The target is an M67 family metallopeptidase from an Acidobacteriota bacterium, possibly just one domain of it.

Target sequence: MRVRRAVIDAIVEQARRERPLECCGLLIGTGDEVIQSRAARNARASAVAYLVDPRDHFDAIRDARAKGLSVVGAYHSHPRSPAQPSETDIREANDPDFIHVIVSLANEEPQVAAFRMNDGQAIGLPLAIVD

Starting minibinder, 73 residues: MNLSKKTVKRLISSFSKVVDLKEKGEYGGDEDNREYLDQLQFLIDDAEEKPEENKEDIKKLKELYSRQSKFVQ

Here is the predicted structure of the unmutated complex.
């Protein structure tokens, strides 16, 4: 998958700003290309769990369609754990086409990883950051 | 607005999880309960453009609307 550097920078900045809570949001683009991000409220307001607020998900869909784009995935942060999906993340995923991006702040240098999830398994996606 | 079936099902799942949290007293978000209700109404209206095709989704959305309306005053 391809993602613009500005998107990665925005996600990392949001993750740092919202620490120690998990941040989350939507990935906007086409297919395997992520062009924009949209920050969302975490309806759980938790350091160890997230739920993208459906109001922000709804608004992201509406706004993306106005630009001829779509919601292609979601992201969230791990303030203290690696950039790997949790067992719950994998179990609750039901769309093999949805891109999942995880930003870890467990180390000083942020770790960013991408996945697709299906049938109780996560598959790592090669992440190409483009300008 | 012609939302895909997959998109509608994701939104139904997401709204359901939030309403579940509110009913348990575990919701961590803000108190703008009217916005939730307005968006559910929009989804109902959109699904009703093809009522036979979207019968199951309409039923779920109306149930969520009813549950969410208890938080609006």
């Amino acid at each position: 998958m391809r993602v613009r550097r500005a998107v990665i920078d925005a996600i990392v900045e949001q993750a740092r700003r919202e620490r120690p809570l998990e941040c989350c949001g939507l990935l906007i683009g086409t297919g395997d290309e992520v062009i924009q991000s949209r920050a969302a409220r975490n309806a759980r307001a938790s350091a160890v769990a997230y739920l993208v607020d459906p109001r922000d998900h709804f608004d992201a869909i509406r706004d993306a369609r106005a630009k001829g784009l779509s919601v292609v995935g979601a992201y969230h942060s791990h303030p203290r754990s690696p950039a790997q999906p949790s067992e719950t993340d994998i179990r609750e995923a039901n769309d093999p086409d949805f891109i999942h991006v995880i930003v870890s702040l467990a180390n000083e240098e942020p770790q960013v990883a991408a996945f697709r999830m299906n049938d109780g398994q996560a598959i790592g996606l090669p992440l190409a950051i483009v300008d | 607005m012609n939302l895909s079936k997959k998109t509608v099902k994701r939104l139904i799942s997401s709204f359901s999880k939030v309403v579940d949290l509110k009913e348990k007293g575990e919701y961590g978000g803000d108190e703008d309960n009217r916005e939730y209700l307005d968006q559910l109404q929009f989804l109902i209206d959109d699904a009703e453009e093809k009522p036979e095709e979207n019968k199951e989704d309409i039923k779920k959305l109306k149930e969520l609307y009813s549950r969410q309306s208890k938080f609006v005053q």

The site centres on a target helix bearing P54, R55, H57, F58, D59, I61, R62 and R65. Around it lie the target's A43, R44, L51, D53, E92, D95, D97 and F98. None of these binders has been made or assayed, so every structure and binding effect is a prediction. All swaps are in the binder, and the starting design begins as the current lead.

What do E35F and Y36F do together in helix 2? Predicted binding is reduced. Both phenylalanines rest against target R55, but E35's salt bridge to it is gone, as are Y36's hydrogen bonds to target D53 and R55. Losing these polar links probably hurts, though the cost cannot be divided between the swaps.

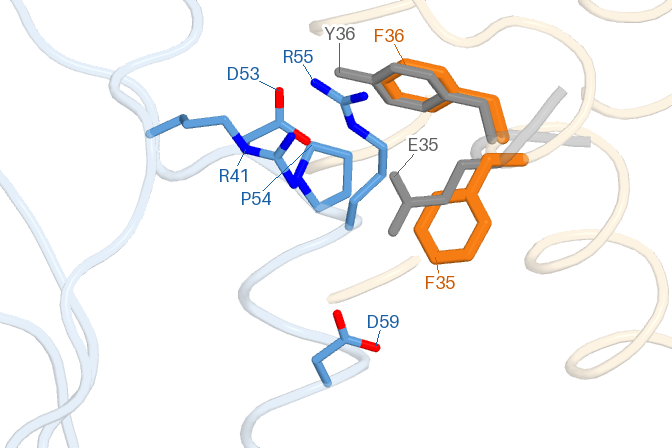
E35F and Y36F near target D53, P54, R55 and D59, with old side chains gray, new ones orange and target residues blue. Only one of the repeated predictions is pictured each time, with dashes for its possible hydrogen bonds; a bond that most other predictions lack is treated as absent in the text.

How does Y27L, in the loop between helices 1 and 2, fare? It leaves predicted binding unchanged. The tyrosine hydrogen-bonds to target R55, whereas leucine only grazes target A43. That bond seems dispensable, and the starting design stays.

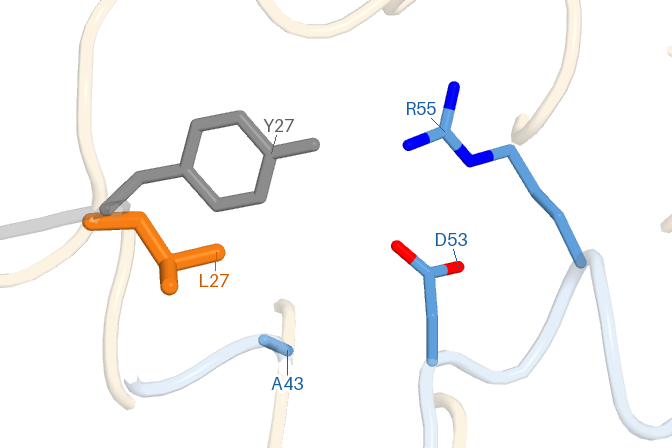
Y27L with target A43, D53 and R55.

What happens with Q39F in helix 2? This mutant reduces predicted binding. Phenylalanine lies against target R55 and F58 as glutamine does, but cannot hydrogen-bond to target D59. A polar group likely suits this spot beside a carboxylate better than a bulky ring.

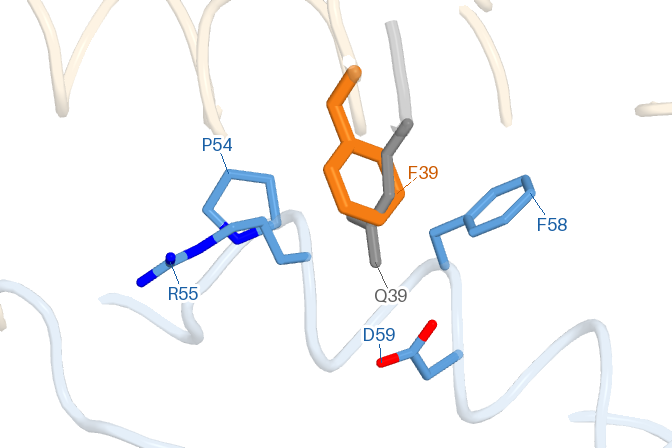
Q39F with target R55, F58 and D59.

What about Y36N? Predicted binding is reduced. Tyrosine lies against target P54 and R55 and hydrogen-bonds to target D53 and R55, while asparagine hardly reaches R55. Polarity alone appears insufficient without the ring's length and surface.

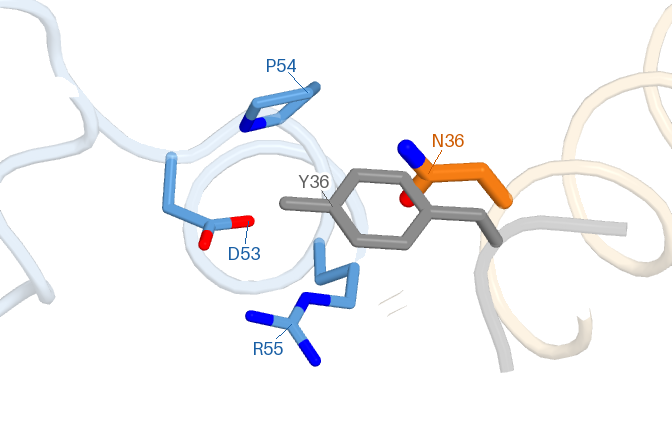
Y36N with target D53, P54 and R55.

What follows from pairing R10M with K17I in helix 1? Predicted binding is essentially unchanged. Methionine keeps contact with target H57 and F98, and isoleucine with target L51, but the salt bridges to target D95 and E92 disappear. Those bridges may be worth little, or the greasier side chains may compensate. Neither swap is kept.

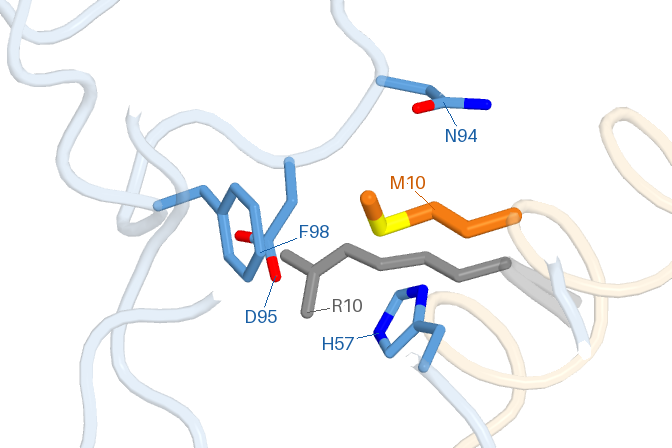
R10M with target H57, D95 and F98.

How does S14D in helix 1 affect things? It reduces predicted binding. Serine touches target P54 and hydrogen-bonds to the backbone of target V52; aspartate retains only the P54 contact. A larger, charged group may fit poorly so near the target's backbone.

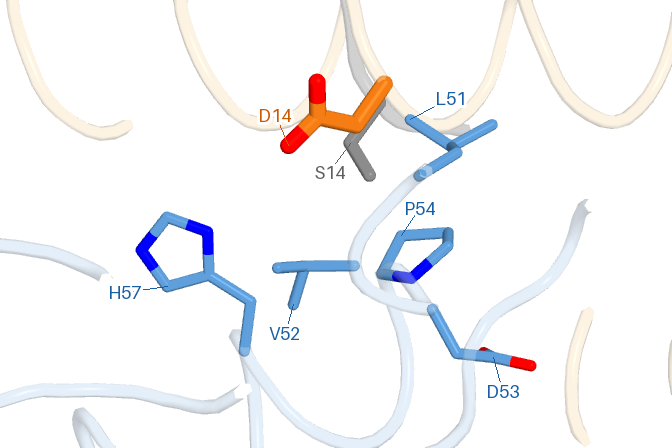
S14D with target V52, D53 and P54.

And R10S? Predicted binding is again about unchanged. Serine gives up the salt bridge to target D95 and the contact with target F98, and merely brushes target H57. Despite its reach, binder R10 seems to contribute little, though it stays in the current lead.

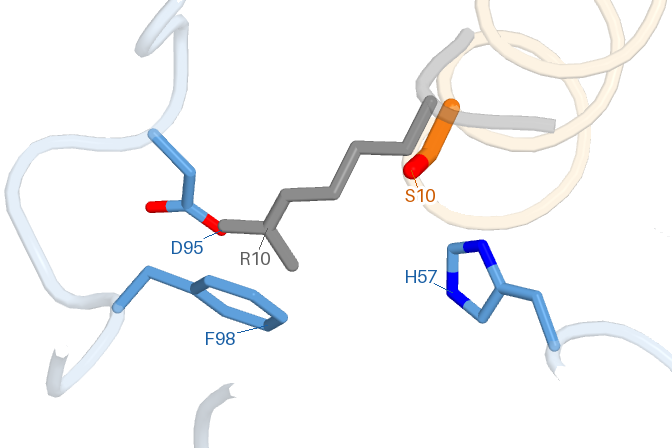
R10S with target H57, D95 and F98.

What is the effect of S14I? Predicted binding is reduced. Isoleucine touches target H57 as well as P54, but makes no hydrogen bond to target V52. Since both a charged and a hydrophobic replacement do worse, the trouble could be their size or the missing bond.

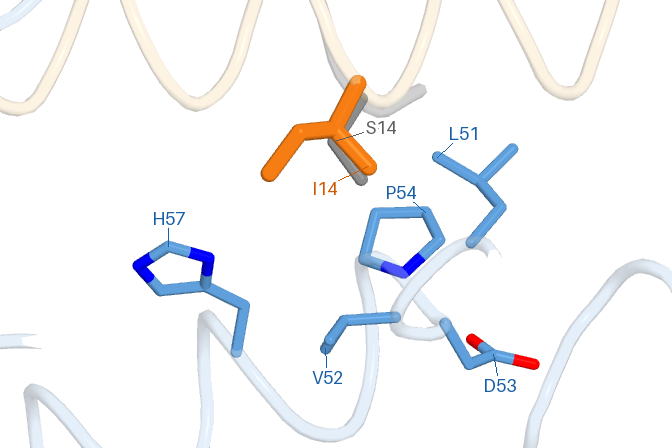
S14I with target V52, P54 and H57.

What does T7E do near the start of helix 1? Predicted binding is improved. Glutamate preserves threonine's contact with target I61 and adds a salt bridge to target R65. Its length and negative charge plausibly let it serve both neighbours. This mutant becomes the current lead.

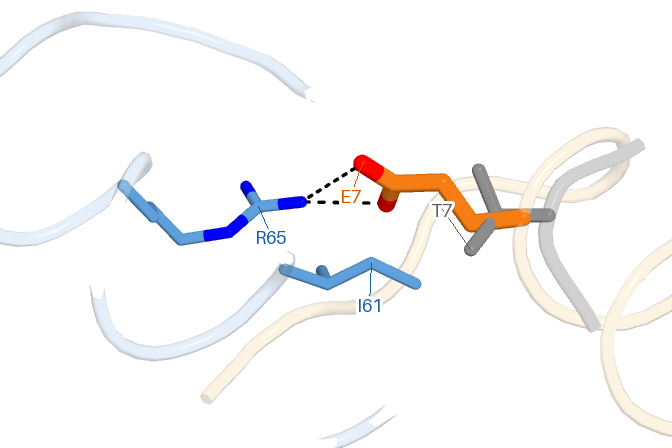
T7E with target I61 and R65.

How does L11R, one helical turn along, compare? Predicted binding is sharply reduced. Leucine nestles against target H57, F58 and I61. Arginine gains a hydrogen bond to H57 but loses F58, and binder E7's salt bridge to target R65 goes too. Placing a charge in this largely hydrophobic patch is probably costly.

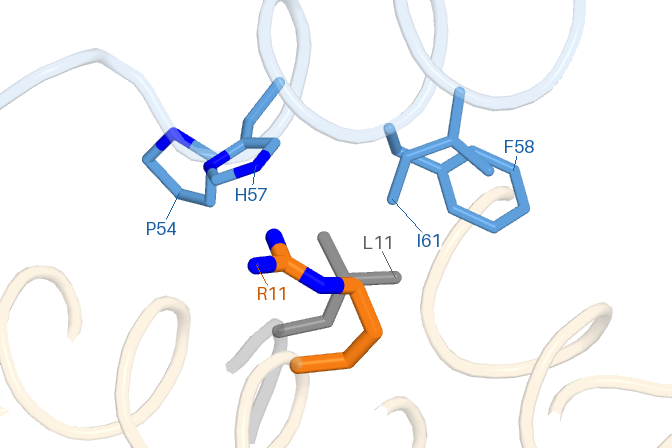
L11R with target H57, F58 and I61.

What comes of L11K together with D32E in helix 2? Here too, predicted binding is greatly reduced. The mutant cannot be placed reliably on the target, so there are no new contacts to read. Binder D32 only skims target R55 beforehand, which makes lysine in leucine's hydrophobic seat the likelier cause, though it is not tested alone.

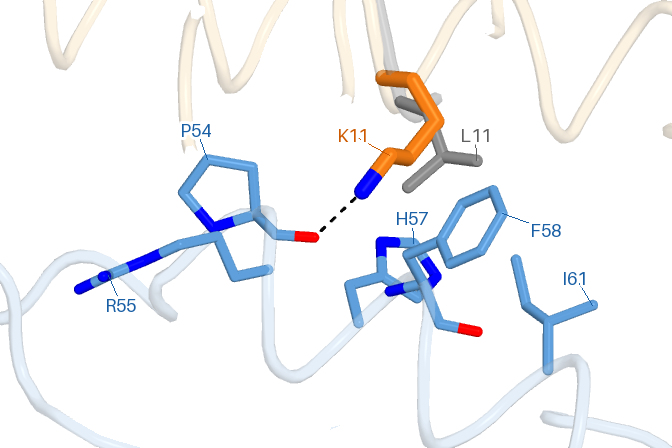
L11K with target H57, F58 and I61.

What does L21A do, further along helix 1? Predicted binding stays unchanged. Leucine leans on target R44, while alanine has no lasting contact with the target. This peripheral contact appears to matter little, and the current lead stands.

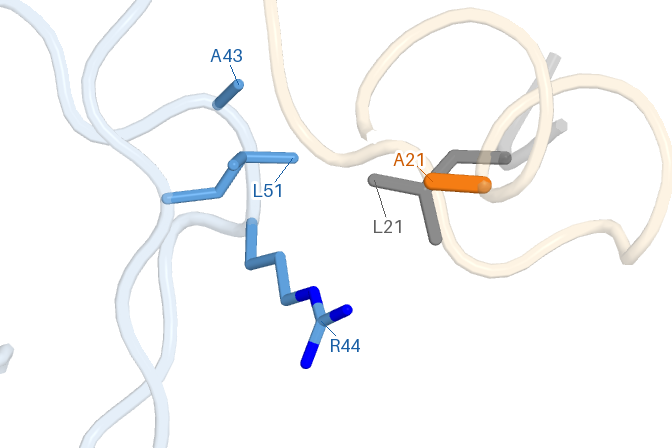
L21A with target A43, R44 and L51.

How about S14G? It improves predicted binding. Glycine loses the hydrogen bond to target V52 and only just meets target P54, so added contacts do not explain the gain. Alongside the aspartate and isoleucine results, this suggests that space is tight and smallness matters more than the bond. S14G joins T7E in the current lead.

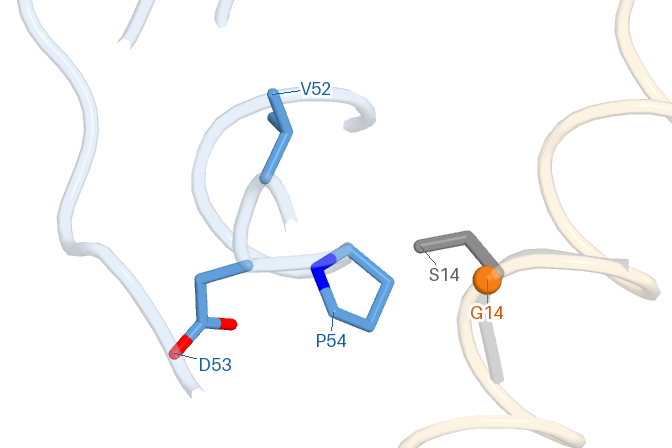
S14G with target V52, D53 and P54.

What happens with L11Y? Predicted binding is reduced by a wide margin. Tyrosine touches target P54, H57 and F58 but misses target I61, which binder E7 also stops touching. The large ring may distort a fit that suits leucine's compact, branched shape.

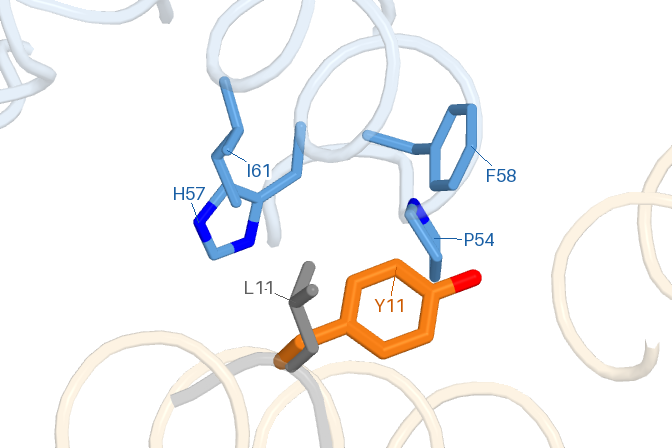
L11Y with target P54, H57, F58 and I61.

What do R10M and L11A do in combination? They strongly reduce predicted binding. Methionine still meets target H57 and F98, without the bridge to target D95, but alanine holds no stable target contact. Since earlier mutants tolerate changes at binder position 10, the space vacated by leucine is the probable cause.

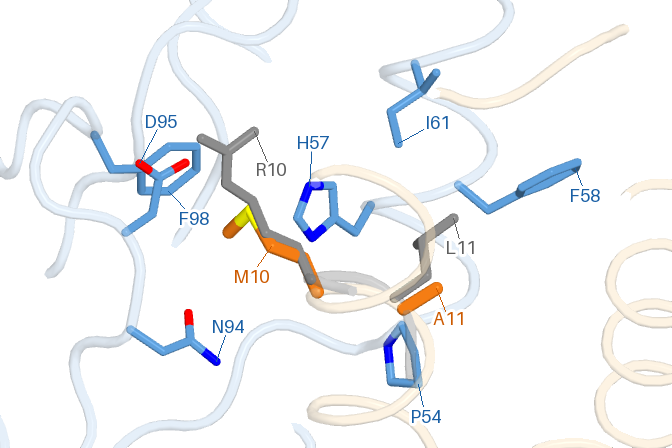
R10M and L11A with target H57, F58, I61, D95 and F98.

How do E35F and L43Q fare together in helix 2? Predicted binding is much reduced. Phenylalanine stays against target R55 without a salt bridge, and glutamine largely gives up leucine's hold on target F58. Uncovering that aromatic ring may be costly, but E35F appears in another mutant with reduced predicted binding, so either swap could contribute.

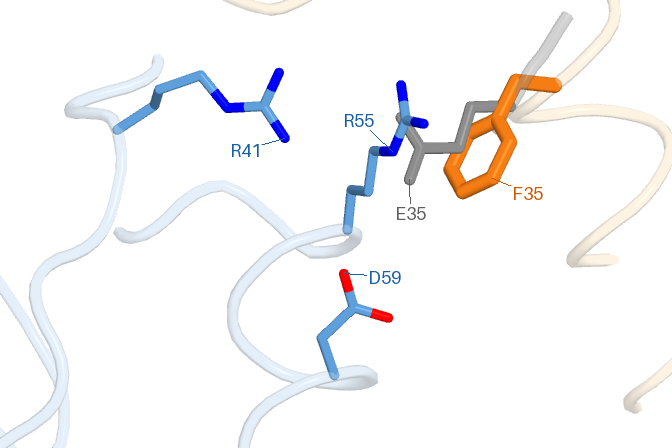
E35F with target R41, R55 and D59.

What about Y65L in helix 3? Predicted binding is unchanged. Neither side chain makes sustained contact with the target, as expected for a position away from the interface. The swap is not kept.

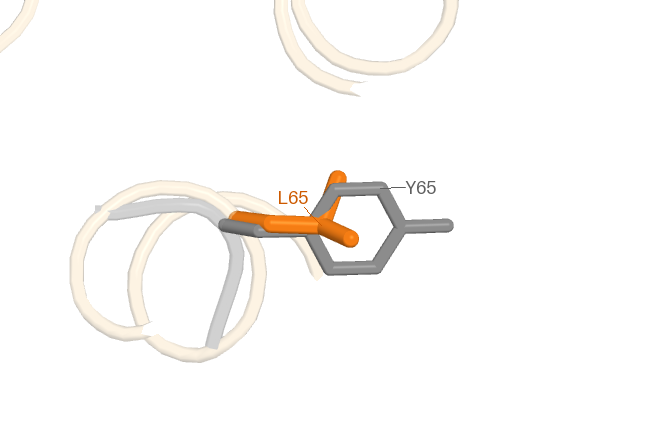
Y65L, with no target residue close enough to be drawn.

What results from K22V in helix 1 with E35I in helix 2? Predicted binding is improved, and both swaps enter the current lead. Binder position 22 has no steady target contact either way. Isoleucine stays against target R55, giving up the salt bridge but also removing a negative charge close to target D59. Nearby, binder L21 and Y27 settle against target A43, and Y27 hydrogen-bonds to target D53, while the loop's backbone bonds to A43 are lost. Relief of repulsion may help, but the phenylalanine mutants also remove that charge, so side-chain shape or their partner swaps presumably matter. Neither swap can be credited alone.

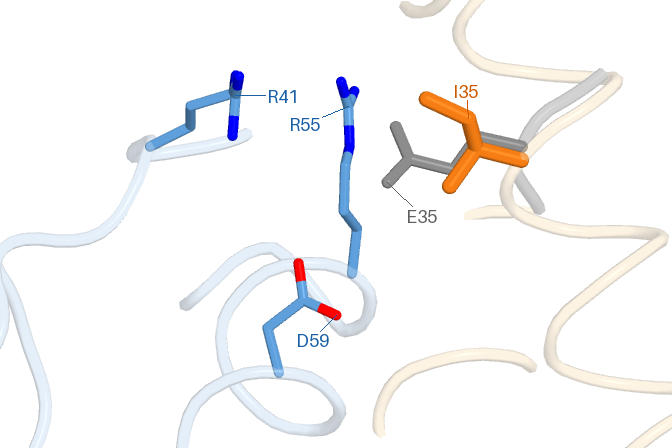
E35I with target R41, R55 and D59.

The best design overall carries T7E, S14G, K22V and E35I. Its interface is modelled with confidence, and its predicted binding is greatly improved over the start.

Final sequence: MNLSKKEVKRLISGFSKVVDLVEKGEYGGDEDNRIYLDQLQFLIDDAEEKPEENKEDIKKLKELYSRQSKFVQ

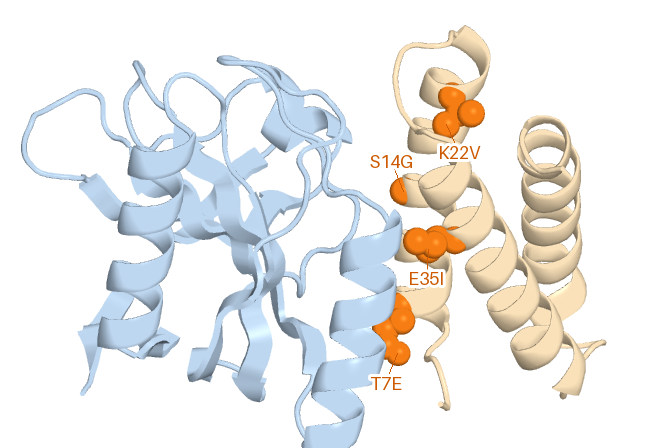
The whole final complex, with the target pale blue, the binder pale orange and side chains that differ from the start as orange spheres.

The predictions favor a binder that covers target H57, F58 and I61 with a snug hydrophobic side chain. Leucine at binder position 11 does this, and every mutant with a charged, aromatic or tiny replacement fares far worse. Binder F42 and L43 also cover target F58 and are probably best left hydrophobic, though the evidence is less direct.

Around that core, the predictions favor glutamate at binder position 7 to pair with target R65, and glycine at 14, where anything larger than serine seems unwelcome beside target P54. They favor tyrosine at binder position 36 to reach target D53 and R55, and glutamine at 39 to hydrogen-bond with target D59. Isoleucine at binder position 35 is favored against target R55, but only as tested with valine at 22.

Binder positions 10, 17, 21, 27 and 65 tolerate the swaps tried, so a visible contact need not be an important one. The changes to avoid are those that charge, crowd or hollow out the hydrophobic core, or strip the hydrogen-bonding side chains from binder positions 36 and 39.